# Tuning a minibinder against a CheW-like protein

The target is a CheW-like domain-containing protein from *Agaricicola taiwanensis*. Its binding site spans several strands and loops, mixing hydrophobic and charged side chains, and extends to a helix near the C-terminus.

Target sequence: MQSNVFAVFEVNGTSCALRTDEVAEFLPLPRLSRPPSLPRMIAGFLNLAGTAIPVIDMDALLGSSRDALAEPGPYAHLILTRPAAGQKTVALLVKRVSEVISSKEAPQPVSDDKTLNGCVSGIIEIGSRSVHILASERLLLEAERQELAALTAAAQVRLGEWHVTH

Starting binder, 78 residues: EEVVSEEGLTVTLDGNTVTVTTPDGTVSEEVDAQPDTLYRIKLSEDLVLYVELELVDDEVVVIPLAIRPASPFGFRIR

Structure prediction before any mutation:
Amino acid sequence: MQSNVFAVFEVNGTSCALRTDEVAEFLPLPRLSRPPSLPRMIAGFLNLAGTAIPVIDMDALLGSSRDALAEPGPYAHLILTRPAAGQKTVALLVKRVSEVISSKEAPQPVSDDKTLNGCVSGIIEIGSRSVHILASERLLLEAERQELAALTAAAQVRLGEWHVTH
Amino acid sequence: EEVVSEEGLTVTLDGNTVTVTTPDGTVSEEVDAQPDTLYRIKLSEDLVLYVELELVDDEVVVIPLAIRPASPFGFRIR
């Protein structure tokens, strides 16, 4: 039986969560590499000890308008995901992680038209709040995943250029 | 290299070695000295220091960002 432990954060004012077994680490937000012409949901690339990791702006990914951009606040965090076999990790930019909680209740199912493009796998109630459980493997469409992989490979190559010049 | 100090914690970068000195001891981590890179420095079984390397005035400096519990389940905001 999977643990019902969730990392809770906000996306566009909506309470969201990931199961902690999908979370590898909570990181502070460093400077990100931002080459030109990135899709709006890509905040940039994290260099984590020499490995380029794409950073997804969760407000941009799940917002109703992709023209709206949110600036990260002073408490912004990265949630480094633990990918399923055969998938690459990404980091999720959120304004803050508000808490890590356990829930005795299993998440309630959601209707297809309320799944935020299929990202929401369930809802749990915490106090008076409804918290939308996201499934990290559903955050990106396959075409978006492939584009991200190409952009990440390019970012990784750019990191290698430091060694050549120094 | 730059020496960055705050209340009982000193962080230095010498070549490719980041060294953190606390009242409880000294920990070192080998890094690539590449700017705009995030590294983890394990301070103890309970604590991790996150540092970023940055280029300031043509020198690579080490900037401490956060100290976090080593376990993700210890990260709580109440």

All structures and outcomes here are computed predictions, not laboratory measurements. Each design mutates the parent sequence, meaning the best binder so far, and its mutations carry forward only if it improves on that parent.

## 1. Leu38Glu + Glu52Leu

Binder Leu38, on strand 5, nestles among target Leu27, Pro30, Leu46 and Leu48. Binder Glu52, on strand 6, touches target Pro30 and hydrogen-bonds to the Arg31 backbone. Does this variant bind more or less avidly than the parent sequence?

Result: Far less avidly, the prediction says. The binder shifts. Its Glu38 keeps backbone hydrogen bonds with target Asn47 and Ala49 but leaves Leu27 and Pro30, and the Arg31 bond disappears. Charge in a hydrophobic patch is probably costly, though either mutation could contribute.

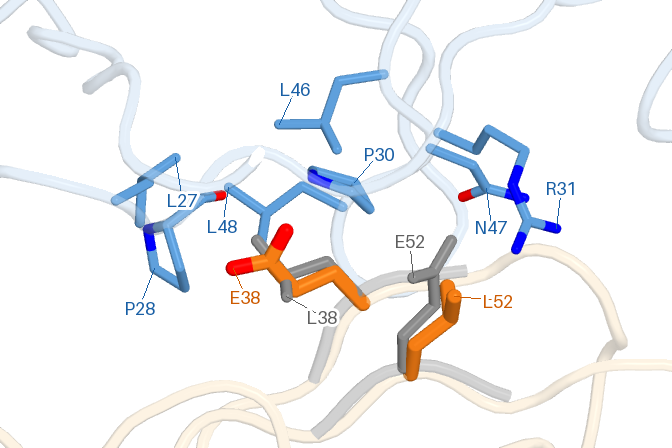
Leu38Glu + Glu52Leu near target Leu27, Pro30, Arg31 and Leu48, with old side chains gray, new ones orange and target residues blue. The close-ups each come from a single predicted structure, whose polar contacts are dashed; the text follows the consensus of the predictions, so the two can differ.

## 2. Pro35Ala

Binder Pro35, in a loop, rests against target Trp162. Following Pro35Ala, how does binding compare?

Result: Predicted binding is comparable. Alanine still touches Trp162, so a small nonpolar side chain seems sufficient.

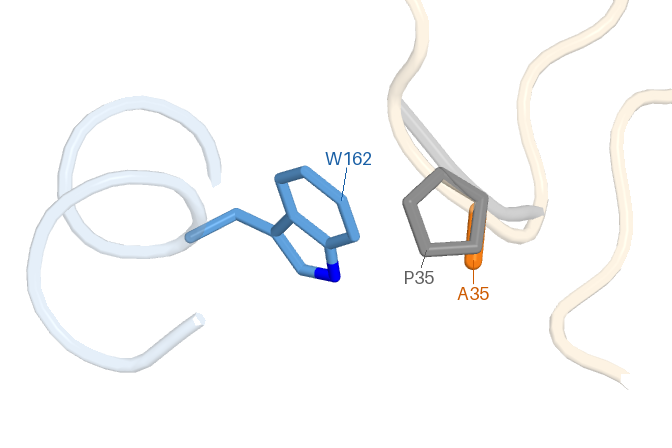
Pro35Ala beside target Trp162.

## 3. Leu38Ile + Glu52Arg

Binder Leu38 and Glu52 both touch target Pro30. Were they isoleucine and arginine, how would the binder fare?

Result: Likely far worse. No reliable binding arrangement emerges, so the new contacts are unknown. Isoleucine may fit the hydrophobic patch poorly, and arginine may repel target Arg31.

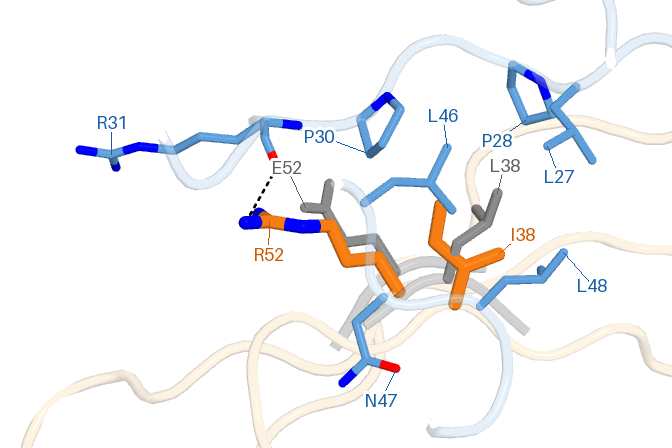
Leu38Ile + Glu52Arg near target Pro30, Arg31 and Leu48.

## 4. Leu38Pro

The backbone of binder Leu38 pairs with target Asn47 and Ala49. Does proline here make binding more or less avid?

Result: Much less avid in the prediction, which cannot place the binder with confidence. Proline lacks an amide hydrogen and distorts strands, so it probably disrupts that pairing.

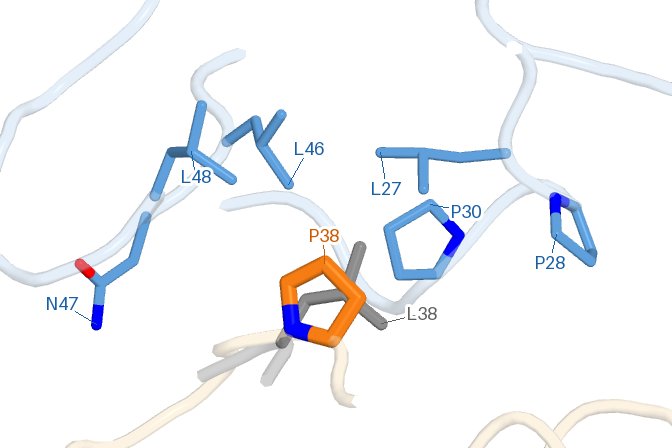
Leu38Pro near target Leu46, Asn47 and Leu48.

## 5. Gln34Ile + Arg40Leu

Binder loop residue Gln34 touches target Trp162 and hydrogen-bonds to the Leu159 backbone. Binder Arg40, on strand 5, forms a salt bridge with target Glu25. With both made hydrophobic, how does binding compare?

Result: Modelled binding is far worse. Isoleucine touches target Trp162 and His163, and leucine touches Glu25 and Leu27. Both polar links vanish, along with binder Asp32's hydrogen bond to target His163, and nonpolar contact apparently cannot compensate.

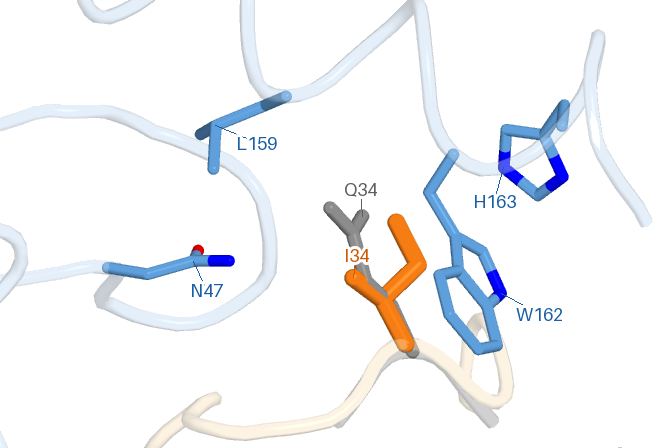
Gln34Ile near target Leu159, Trp162 and His163.

## 6. Thr37Pro + Glu52Arg

Binder Thr37, on strand 5, hydrogen-bonds to target Asn47, as binder Glu52 does to target Arg31. How would a binder with both mutations fare?

Result: Far worse, by prediction, despite new hydrogen bonds to the target's helix. Proline only grazes Asn47, and arginine puts positive charge beside Arg31. Either could explain the decline.

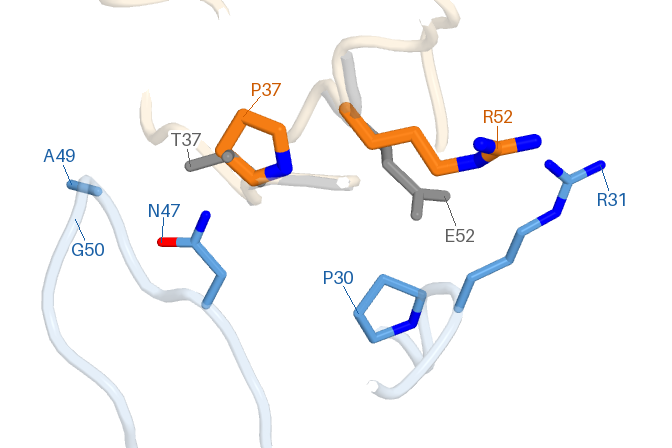
Thr37Pro + Glu52Arg near target Arg31 and Asn47.

## 7. Thr37Phe + Leu65Met

Binder Thr37 contacts target Asn47 and Ala49, while binder Leu65, on strand 7, lies against target Pro28 and Pro30. Is this variant more or less avid?

Result: It is predicted to be less avid. Methionine keeps both proline contacts. Phenylalanine reaches target Gly50 and Leu159 but cannot hydrogen-bond to Asn47, and binder Gln34 switches its bond from target Leu159 to His163. These polar changes may outweigh the added packing.

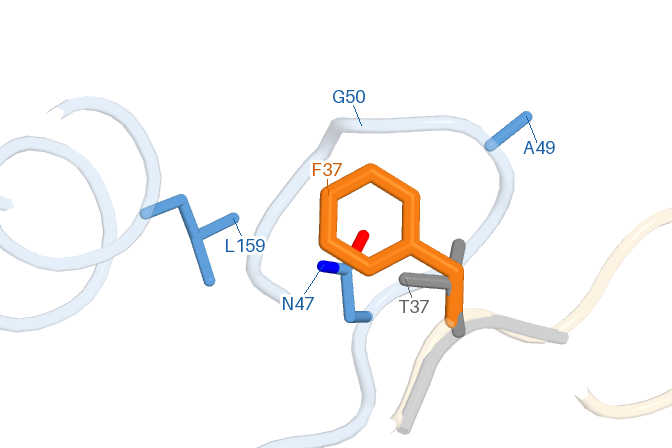
Thr37Phe near target Asn47, Gly50 and Leu159.

## 8. Phe73Trp

Binder Phe73, in a loop, touches target Val5 and Thr20. Following Phe73Trp, how does binding compare?

Result: Computed binding is about the same. Tryptophan merely brushes Thr20, suggesting that the original packing contributes little.

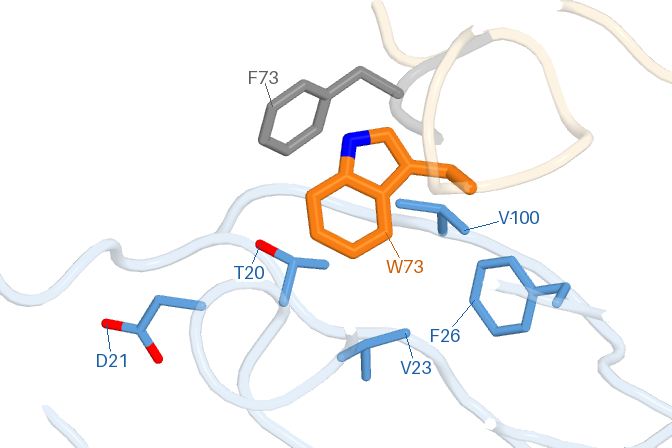
Phe73Trp near target Thr20 and Val23, with the old binder laid onto the new pose.

## 9. Glu54Leu

Binder Glu54, on strand 6, forms a salt bridge with target Arg31. Were it leucine, how would the binder fare?

Result: Likely on par with the parent sequence. Leucine lies against Arg31, so packing may offset the lost bridge, or the bridge may be worth little.

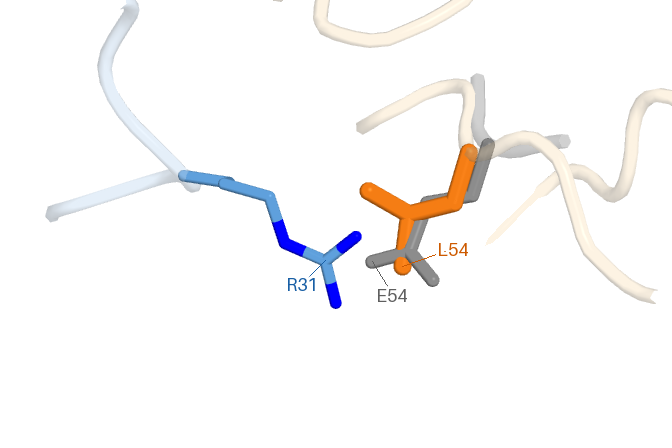
Glu54Leu beside target Arg31.

## 10. Pro35Trp

Binder Pro35 meets target Trp162. Does tryptophan in its place make binding more or less avid?

Result: Far less avid, as modelled. Tryptophan touches target Trp162 and His166, but binder Asp32 and Gln34 lose their hydrogen bonds to the helix. Its bulk probably displaces the loop.

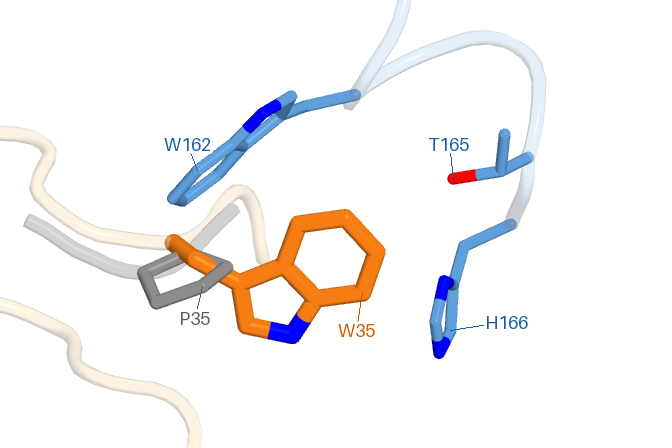
Pro35Trp near target Trp162 and His166.

## 11. Tyr39Glu + Phe73Lys

Binder Tyr39, on strand 5, touches target Ala49, and binder Phe73 meets target Val5 and Thr20. With both positions charged, how does binding compare?

Result: Predicted binding is better, and this becomes the parent sequence. Glutamate keeps the Ala49 contact, and lysine skims target Thr20 and Val100. Binder Pro72 now meets target Val23, while some packing elsewhere is lost. The contacts neither explain the gain clearly nor show which mutation supplies it.

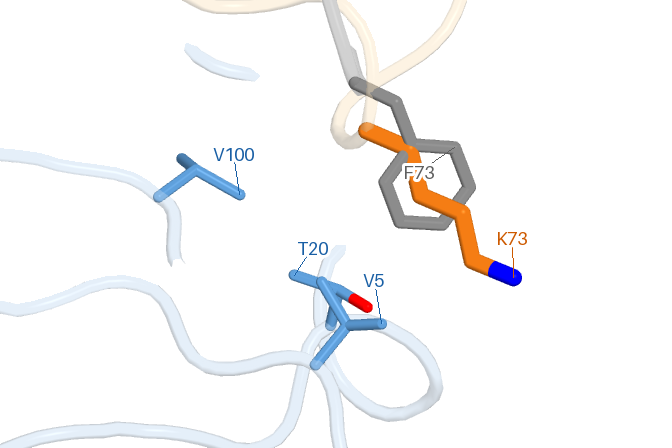
Phe73Lys near target Val5, Thr20 and Val100.

## 12. Phe75Tyr

Binder loop residue Phe75 sits among target Phe26, His77, Val97 and Val100. How would the binder fare with tyrosine there?

Result: Likely about as well. Tyrosine gains a hydrogen bond to His77 and loses contact with Val97, perhaps an even trade.

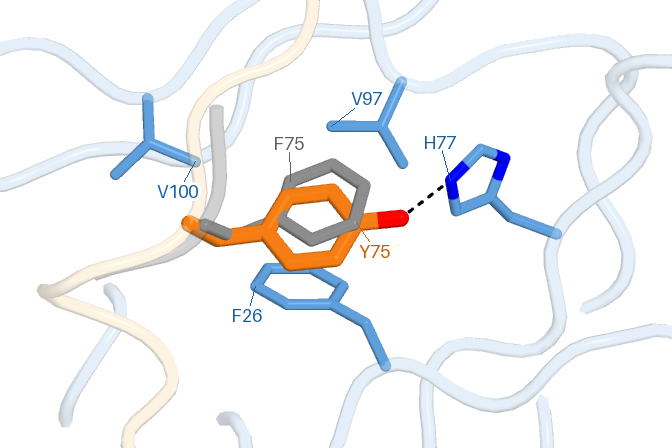
Phe75Tyr among target Phe26, His77, Val97 and Val100.

## 13. Arg40His + Tyr50Met

Binder Arg40 and Tyr50, on neighboring strands, hold target Glu25 through a salt bridge and a hydrogen bond. Is this variant more or less avid?

Result: It is expected to be far less avid, and its placement is uncertain. Weakening the polar interactions with Glu25 is a plausible cause.

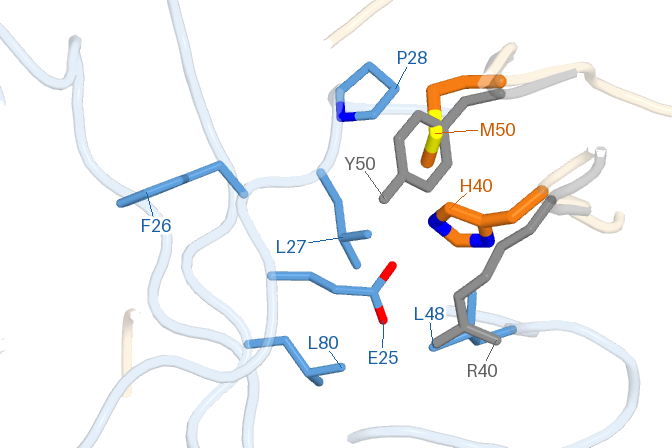
Arg40His + Tyr50Met near target Glu25 and Leu27, with the variant laid onto the parent's pose.

## 14. Glu52Val + Phe75Met

Binder Glu52 contacts target Pro30 and the Arg31 backbone, while binder Phe75 occupies the patch around target Phe26. Following both mutations, how does binding compare?

Result: Modelled binding is comparable. Valine scarcely reaches Pro30, which also loses binder Leu38 and Leu65. Methionine retains target Phe26 and Val100. The contacts do not explain why these losses cost so little.

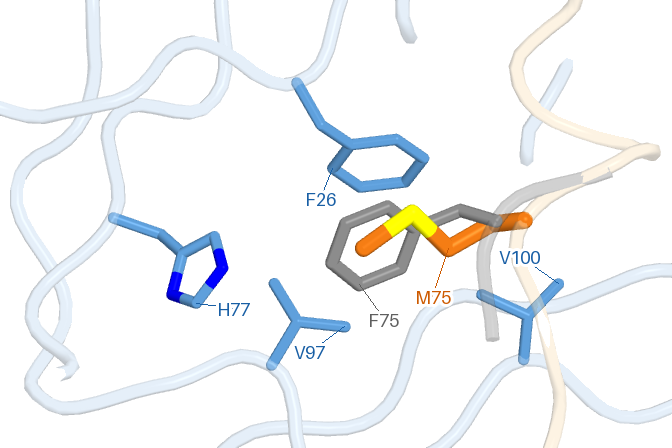
Phe75Met near target Phe26 and Val100.

## 15. Arg68Tyr

In the parent sequence, binder Arg68 on strand 7 hydrogen-bonds to the backbone of target Phe26. Were it tyrosine, how would the binder fare?

Result: Better, by prediction, so the mutation carries forward. Tyrosine lies across target Phe26, Leu27 and Pro28, and binder Tyr50 regains packing against target Glu25. An aromatic ring seems to suit this nonpolar stretch better than a charge.

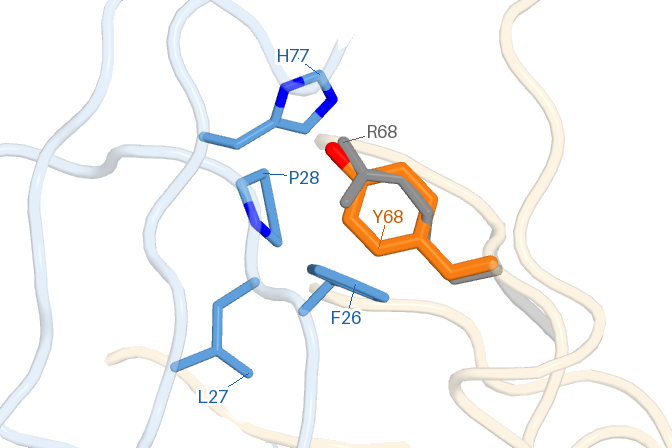
Arg68Tyr near target Phe26, Leu27 and Pro28.

## 16. Asp58Gly

Binder Asp58, in a loop, has no lasting contact with the target. Does glycine make binding more or less avid?

Result: About equally avid, as computed. Glycine makes no lasting contact either, presumably why little changes.

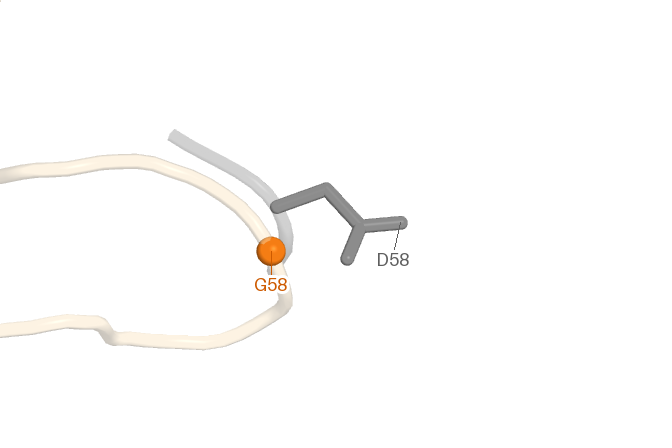
Asp58Gly, with no target residue close enough to draw.

## 17. Leu38Ile

Binder Leu38 still contacts target Leu27, Pro30, Leu46 and Leu48. Following Leu38Ile alone, how does binding compare?

Result: Predicted binding is worse. Isoleucine preserves the backbone pairing but loses Leu27, and binder Arg40 and Tyr50 lose packing against target Glu25. Branching nearer the backbone apparently fits this patch less well.

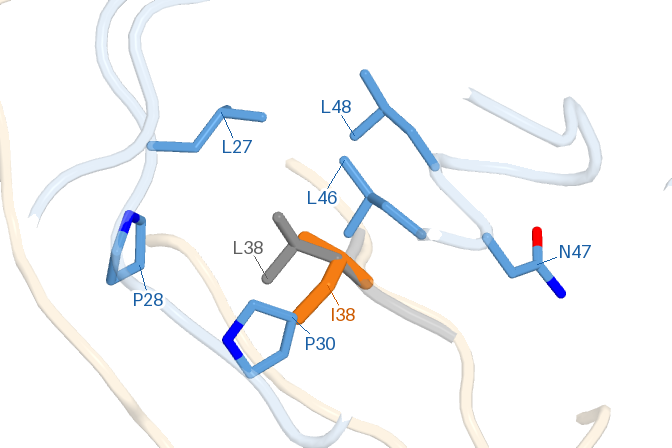
Leu38Ile among target Leu27, Pro30, Leu46 and Leu48.

## 18. Val48Ile + Ile77Pro

Binder Val48, on strand 6, makes no persistent target contact, while binder loop residue Ile77 touches target Val97 and Ser98. How would a binder with both mutations fare?

Result: It is predicted to fare better, and both are kept. Binder Ile48 remains off the interface. Proline adds contact with target Glu99, and the backbone of binder Arg78 hydrogen-bonds to target Arg96. Proline may steady the tail, although neither mutation is tested alone.

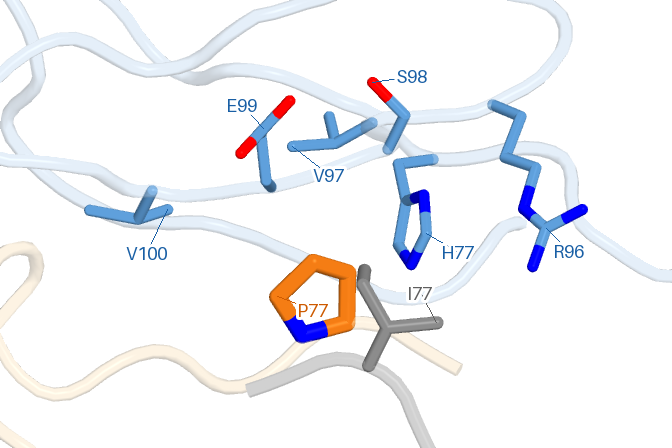
Ile77Pro near target Arg96, Val97, Ser98 and Glu99.

## What this target wants

The best design carries Tyr39Glu + Val48Ile + Arg68Tyr + Phe73Lys + Ile77Pro. It is predicted to bind far better than the starting binder, with a confidently modelled interface.

Final sequence: EEVVSEEGLTVTLDGNTVTVTTPDGTVSEEVDAQPDTLERIKLSEDLILYVELELVDDEVVVIPLAIYPASPKGFRPR

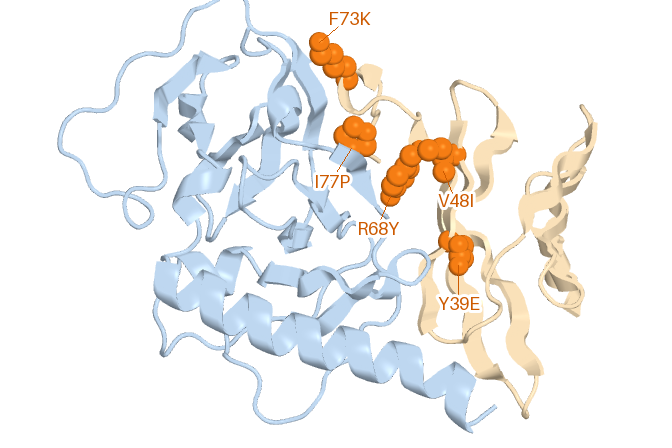
The final complex, with the target pale blue, the binder pale orange and mutated side chains as orange spheres.

At the center, the predictions favor leucine at binder position 38, filling a hydrophobic patch while its backbone pairs with the target. Even isoleucine falls short. Around it, they favor polar partners: binder Arg40 and Tyr50 for target Glu25, binder Thr37 for target Asn47, and binder Asp32 and Gln34 for the target's helix. That evidence is less direct, since none of these residues is mutated alone.

Farther out, the predictions favor a small residue at binder position 35 and tyrosine at 68, against target Phe26 to Pro28. Binder Glu39 with Lys73, and Ile48 with Pro77, are supported as pairs. Binder positions 54, 58 and 73 tolerate the changes tried, and 75 accepts other large, mostly nonpolar side chains.

The predictions argue against proline at binder position 38 and bulk at 35. Judging from paired mutations, they also discourage charge at 38, proline at 37, arginine at 52 beside target Arg31, and leaving target Glu25 without its polar partners.